# Mutating a minibinder against 2-C-methyl-D-erythritol 2,4-cyclodiphosphate synthase

The target is 2-C-methyl-D-erythritol 2,4-cyclodiphosphate synthase from Thermodesulfobacteriota.

Target sequence: MNFKVSIGFDLHKLVPGRKLKLCGIEIPFEKGLLGHSDGDVGLHALIDAMLSASGLPDIGTIFSDKDPQYKDIDSIKLLEKTLELVEKKGFKISQIDLTFICDKPKLSPFYEKMKNLLSEKLKIDPSNIGIKAKTTEGLMESLQIEAIACFCLVVLTK

Starting binder sequence: MKYEIRAKNLEELARKMRDFLEELMKLKDKEDFLEFLRKMKNADVNAYADKDGSELIVEIELPD

Every structure and outcome here is predicted by a model, and none is measured.

## The first helix and the second strand

How does A14→Y + R18→Y + A47→I compare with the starting design, our initial baseline?

It ranks far lower, so the baseline stays. Originally, the binder's first helix holds A14 near target Q95 and L153 and pairs R18 with target D97 in a salt bridge, while strand residue A47 rests on target F3, K4 and V5. The mutant cannot be placed reliably on the target, so its contacts are unknown. Crowding and the loss of a charge pair are both plausible causes.

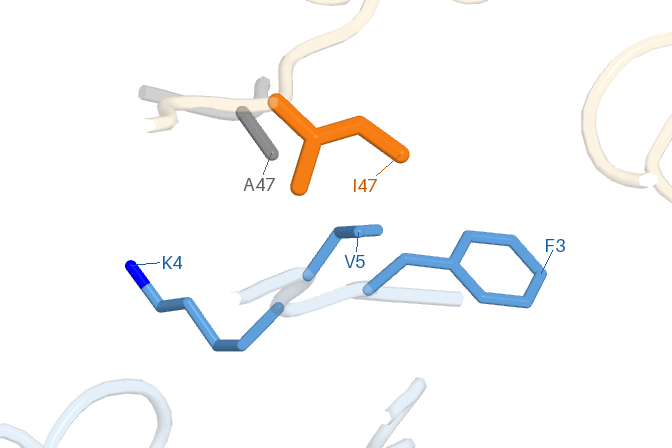
A47→I beside target F3, K4 and V5, with the old side chain gray, the new one orange and target residues blue. Here and below, any dashes link polar atoms that lie close in one sampled model; the discussion ignores those that don't recur across predictions.

What does E11→K + A47→G do?

It is expected to help, and it becomes the baseline. On the binder's first helix, E11 has no stable partner, whereas K11 hydrogen-bonds to target N128 and the backbone of target S127. Binder G47 gives up alanine's packing and only grazes target F3. Elsewhere, binder L10, A14 and M17 gain packing on target V155, Q95 and V5, respectively. The helix may be settling closer, though neither mutation can be credited alone.

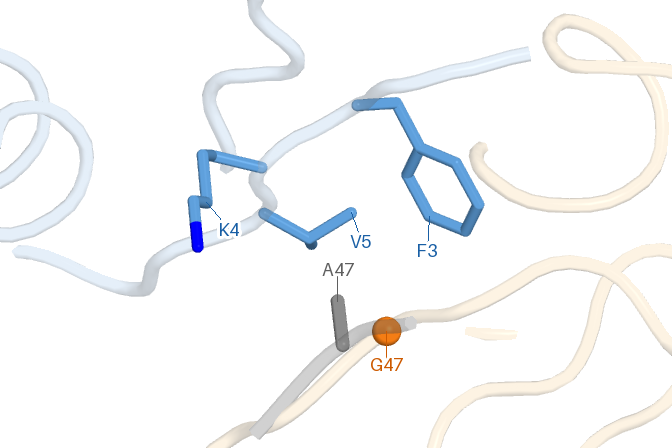
A47→G beside target F3, K4 and V5.

## The faces of both helices

Where does R18→E + L37→I rank?

It ranks lower and is dropped. Reversing the charge at binder position 18 trades the salt bridge with target D97 for one with target K132. On the binder's second helix, I37 meets target F9 just as leucine does, but binder L10 loses target M1 and F3. The new charge pair may shift the first helix at the expense of its packing.

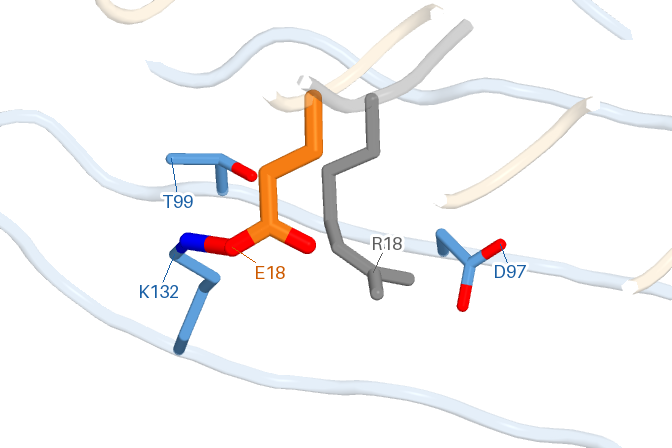
R18→E among target D97, T99 and K132.

Is A14→V + L34→F expected to help or hurt?

It is expected to help greatly, and both mutations enter the baseline. Binder A14 packs on target Q95, and valine extends that contact to target D97. On the binder's second helix, L34 has no lasting contact and F34 only brushes target I145. Binder L21 also gains target L153, and binder L37 gains target L11. Valine's compact branch plausibly fills spare room over the target's sheet, but its share of the gain is not isolated.

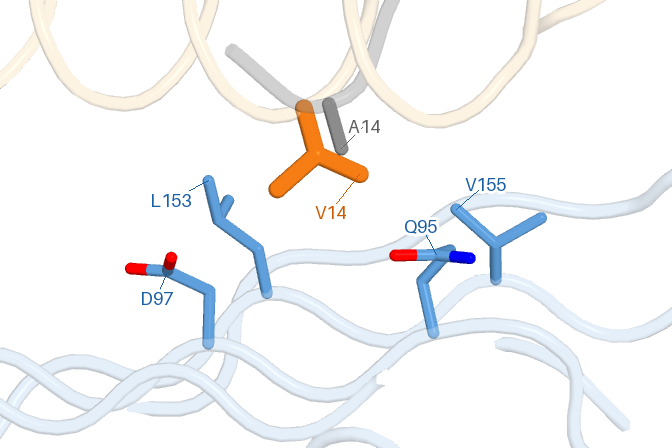
A14→V facing target Q95, D97, L153 and V155.

How does K11→H + L27→K, at opposite ends of the first helix, fare?

This mutant is expected to be a weaker binder, and the baseline holds. Binder H11 keeps lysine's packing on target Q95 and hydrogen-bonds to target N128. Binder L27, however, lies against target L139, and K27 finds no steady partner. Binder F33 also loses target L143. A charged side chain may be a poor substitute beside this nonpolar target helix.

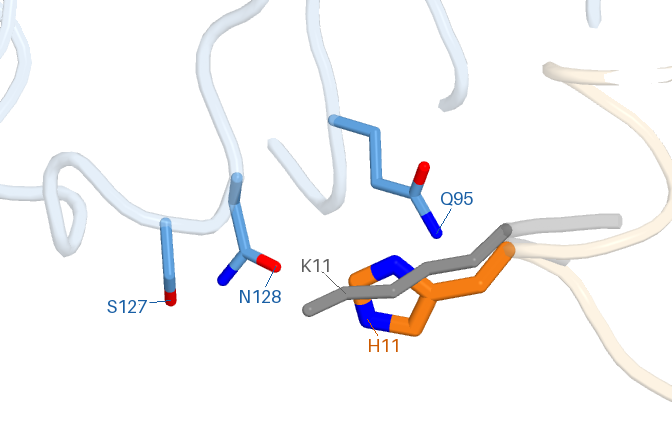
K11→H near target Q95, S127 and N128.

What follows from K30→F + F36→R + A43→M, in and just beyond the second helix?

The mutant ranks far lower and is set aside. Binder F30 packs on target L143 as lysine does, and M43 turns alanine's faint touch on target I7 into packing. The conspicuous loss is at binder position 36, where phenylalanine covers target I101 and F151 but arginine holds on to nothing. Replacing a ring with a charge over this hydrophobic patch is the likeliest cost.

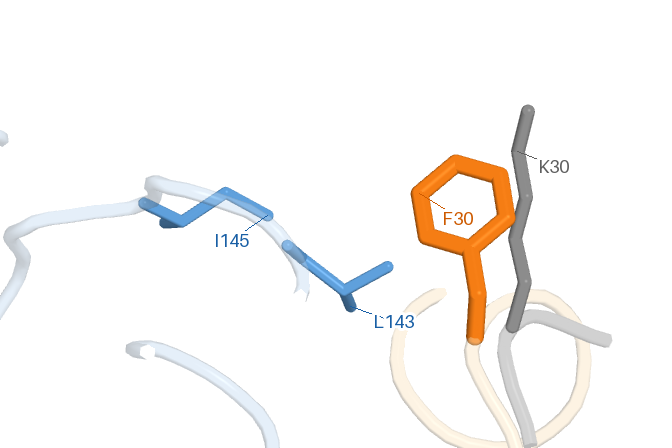
K30→F beside target L143 and I145.

## Around the target's K132 and K134

Does E22→H + K30→L rank above or below the baseline?

It ranks lower, so neither mutation is kept. On the binder's first helix, E22 forms a salt bridge with target K132 and leans on target K134. Histidine gives up the bridge, hydrogen-bonds to target T99 and packs on target T99, K134 and F151. Binder L30 retains lysine's contact with target L143, but binder F33 loses target L143 and I145. Local gains may be outweighed by looser packing along the second helix.

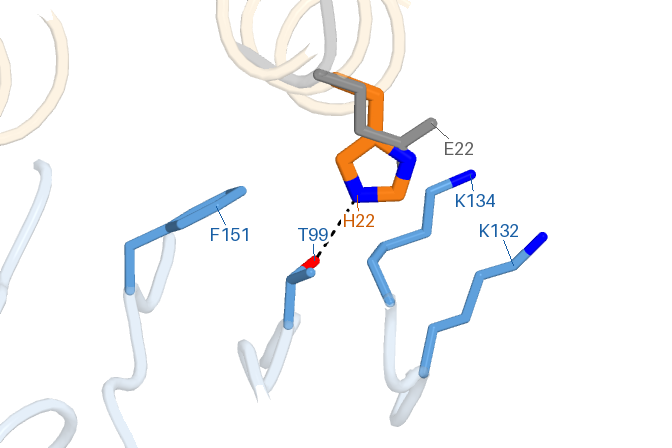
E22→H among target T99, K132, K134 and F151.

What is the effect of E22→I + M25→H + A49→I?

The combination is expected to hurt and is discarded. Binder I22 replaces the salt bridge with packing on target T99, K132 and K134, and strand residue I49 meets target F3 more fully than alanine does. Binder M25 rests on target I101, whereas H25 has no stable contact. Losing that flexible, nonpolar side chain may be the problem, although the mutations are not separated.

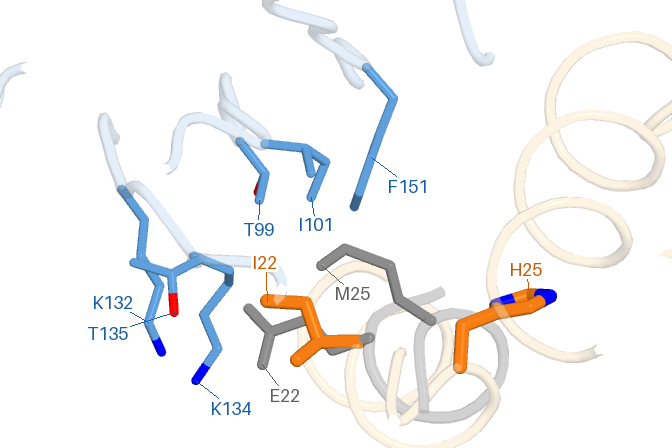
E22→I + M25→H with target T99, I101, K132, K134 and F151.

How does M25→D + D29→M compare?

It is expected to be a much weaker binder, leaving the baseline unchanged. Binder D25 contacts target K134 in place of target I101. In the binder's loop, D29 only skims target L139, while M29 packs on target T136. Farther away, binder L10, K11 and V14 lose target V155, Q95 and D97, respectively. As with histidine, a polar residue at position 25 leaves target I101, suggesting that this spot prefers a hydrophobic partner.

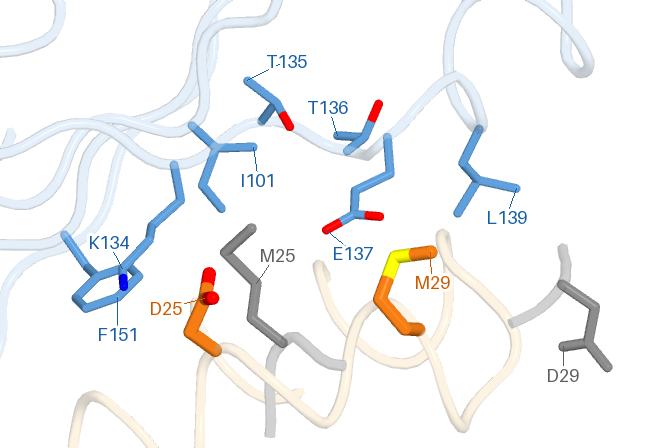
M25→D + D29→M with target I101, K134, T136 and L139.

Both mutations in K11→R + E22→D preserve charge, so what happens to the ranking?

The mutant ranks lower and is not carried forward. Binder R11 loses lysine's packing on target Q95. The shorter binder D22 still pairs with target K132 but no longer lies against target K134. Side-chain length and shape seem to matter here even when charge is conserved.

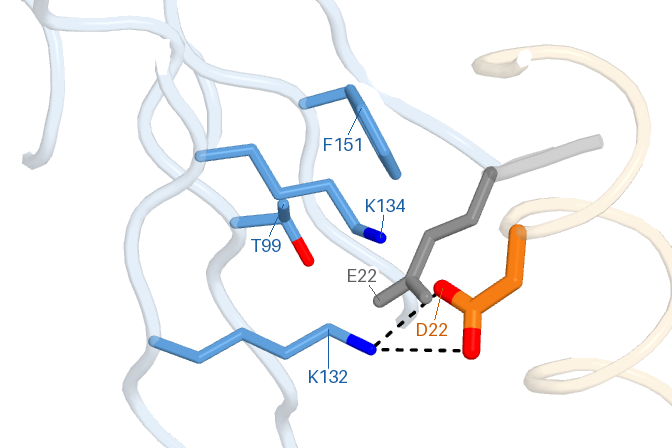
E22→D near target T99, K132, K134 and F151.

## Across the target's sheet

What is predicted for K11→H + M17→L + R18→Y, all on the first helix?

These mutations are expected to hurt badly, and none is kept. This time binder H11 lacks any steady contact, giving up target Q95. Binder L17 keeps target L153 but misses target V5, which methionine reaches. Binder Y18 packs on target K132, removing arginine's like-charge encounter with it, but cannot form the salt bridge to target D97. Binder L10 also leaves target M1 and F3, so the damage appears spread along the helix.

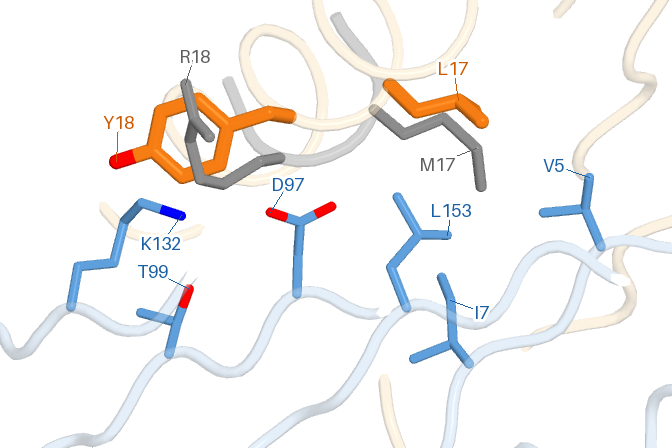
R18→Y + M17→L over target V5, D97, K132 and L153.

Where does L21→I + Y48→H land?

It ranks about the same, and the baseline is retained. Binder I21 keeps leucine's contacts with target I7 and F151, though not L153, and binder F36 loses target F151. Strand position 48 of the binder hardly reaches target F3 with either side chain. The middle of the first helix apparently tolerates a reshaped aliphatic residue.

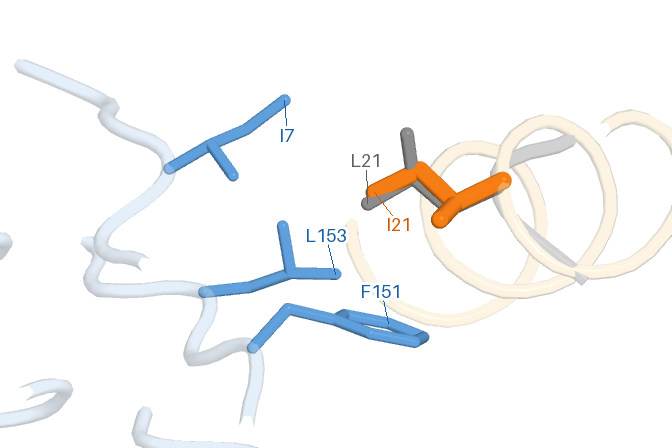
L21→I against target I7, F151 and L153.

What comes of M40→L + V58→A?

The ranking is essentially unchanged, and the baseline stays. On the binder's second helix, L40 covers target F9 and F151 as methionine does. On its third strand, A58 loses valine's contact with target V5. Gains elsewhere, including binder V14 on target L153 and a hydrogen bond from binder K11 to target N128, may offset that loss.

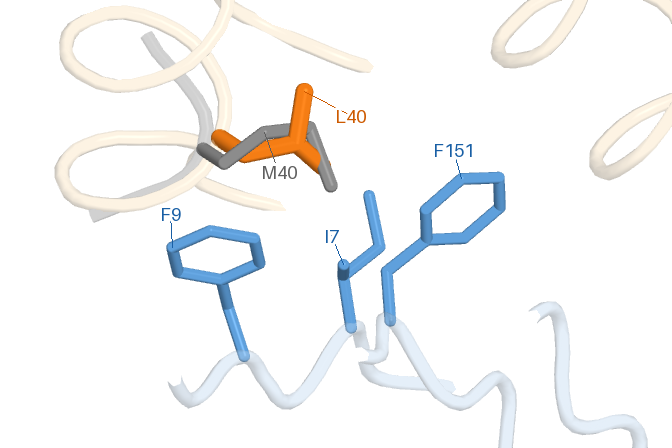
M40→L beside target I7, F9 and F151.

Is R18→Q + L37→Q expected to bind more or less strongly?

It is expected to be a weaker binder and is dropped. Binder Q18 still reaches target D97, but through a neutral hydrogen bond and packing in place of the salt bridge. Binder Q37 stays on target F9 and loses target L11. Both a weaker attraction to the aspartate and a polar amide on a greasy patch could contribute.

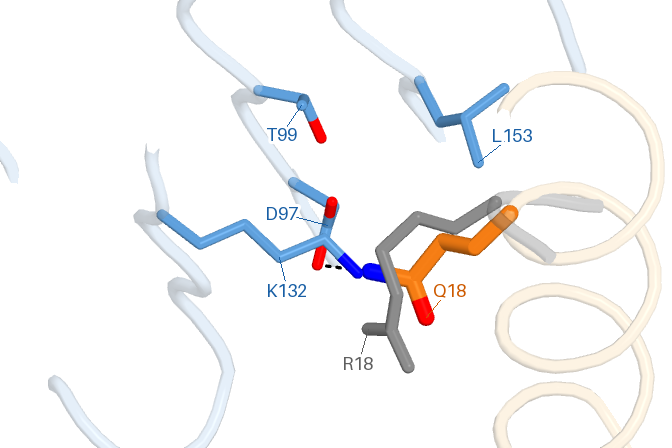
R18→Q among target D97, T99, K132 and L153.

How does E22→I + K28→Q + M40→L fare?

It ranks higher, and all three mutations join the baseline. Binder I22 exchanges the salt bridge to target K132 for packing on target T99 while staying against target K134. Binder loop residue Q28 loses lysine's glancing contact with target L139, and binder L40 keeps target F151 but not F9. Binder R18 adds packing on target D97. Isoleucine may suit the nonpolar parts of threonine and lysine, but it also appears in a lower-ranked mutant, there alongside H25 and I49. The contacts do not settle which mutation helps.

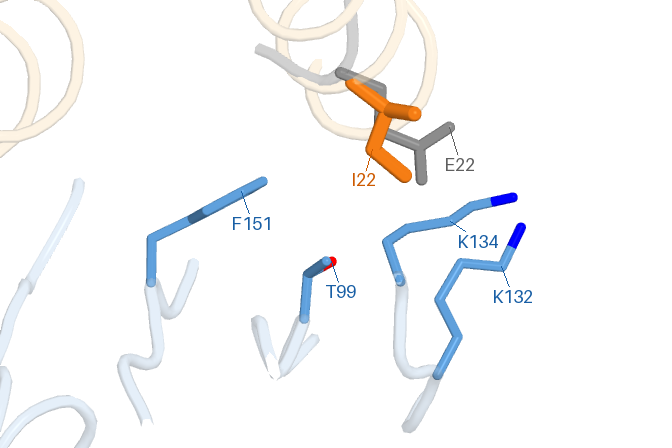
E22→I facing target T99, K132, K134 and F151.

What does L10→M + K41→M do to this baseline?

It is expected to hurt, so neither mutation is adopted. Binder M10 keeps target F3 and V155 but loses leucine's contact with target M1, as does binder L56. On the binder's second helix, M41 packs on target F9 just as lysine does. Branched leucine may hold the cluster around the target's N-terminus together better.

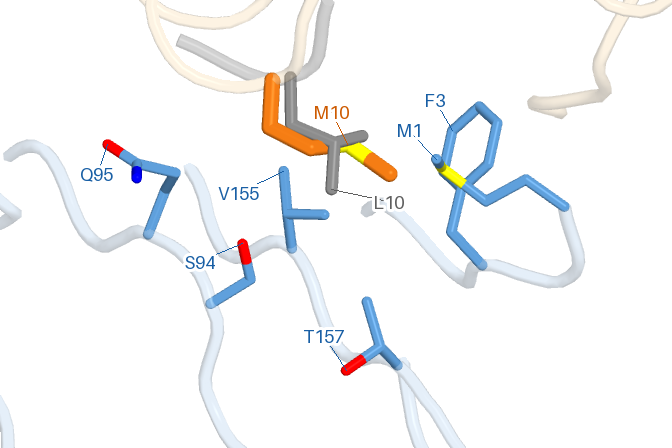
L10→M near target M1, F3 and V155.

## The interface as a whole

The best design carries E11→K + A14→V + E22→I + K28→Q + L34→F + M40→L + A47→G. It ranks far higher than the start, and its interface is predicted with confidence.

Its sequence: MKYEIRAKNLKELVRKMRDFLIELMKLQDKEDFFEFLRKLKNADVNGYADKDGSELIVEIELPD

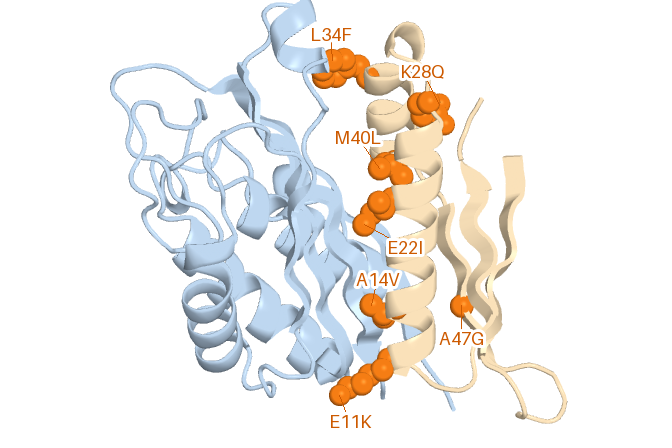
The whole complex, with the target pale blue, the binder pale orange and side chains that differ from the start as orange spheres.

The predictions favor hydrophobic cover across the target's sheet. Binder L10, L13 and L56 gather around target F3, binder M17 and V45 meet target V5, binder L21 and L40 lie on target F151, and binder L37 rests on target F9. The binder's aromatic F33 and F34 cover the target's stretch from T136 to I145. Similar aliphatic residues are tolerated at binder positions 21 and 40.

Along the binder's first helix, they favor lysine at 11 for target Q95 and N128, compact valine at 14, and arginine at 18 for target D97. Every mutant replacing that arginine ranks lower, though each carries other mutations too. Farther along, the favored pairing is isoleucine at 22 against target T99 and K134 with methionine at 25 on target I101.

The predictions disfavor polar or charged replacements at binder positions 25, 27, 36 and 37, and possibly bulky ones at 14 and 47. Because the mutations come in groups, these preferences remain inferences.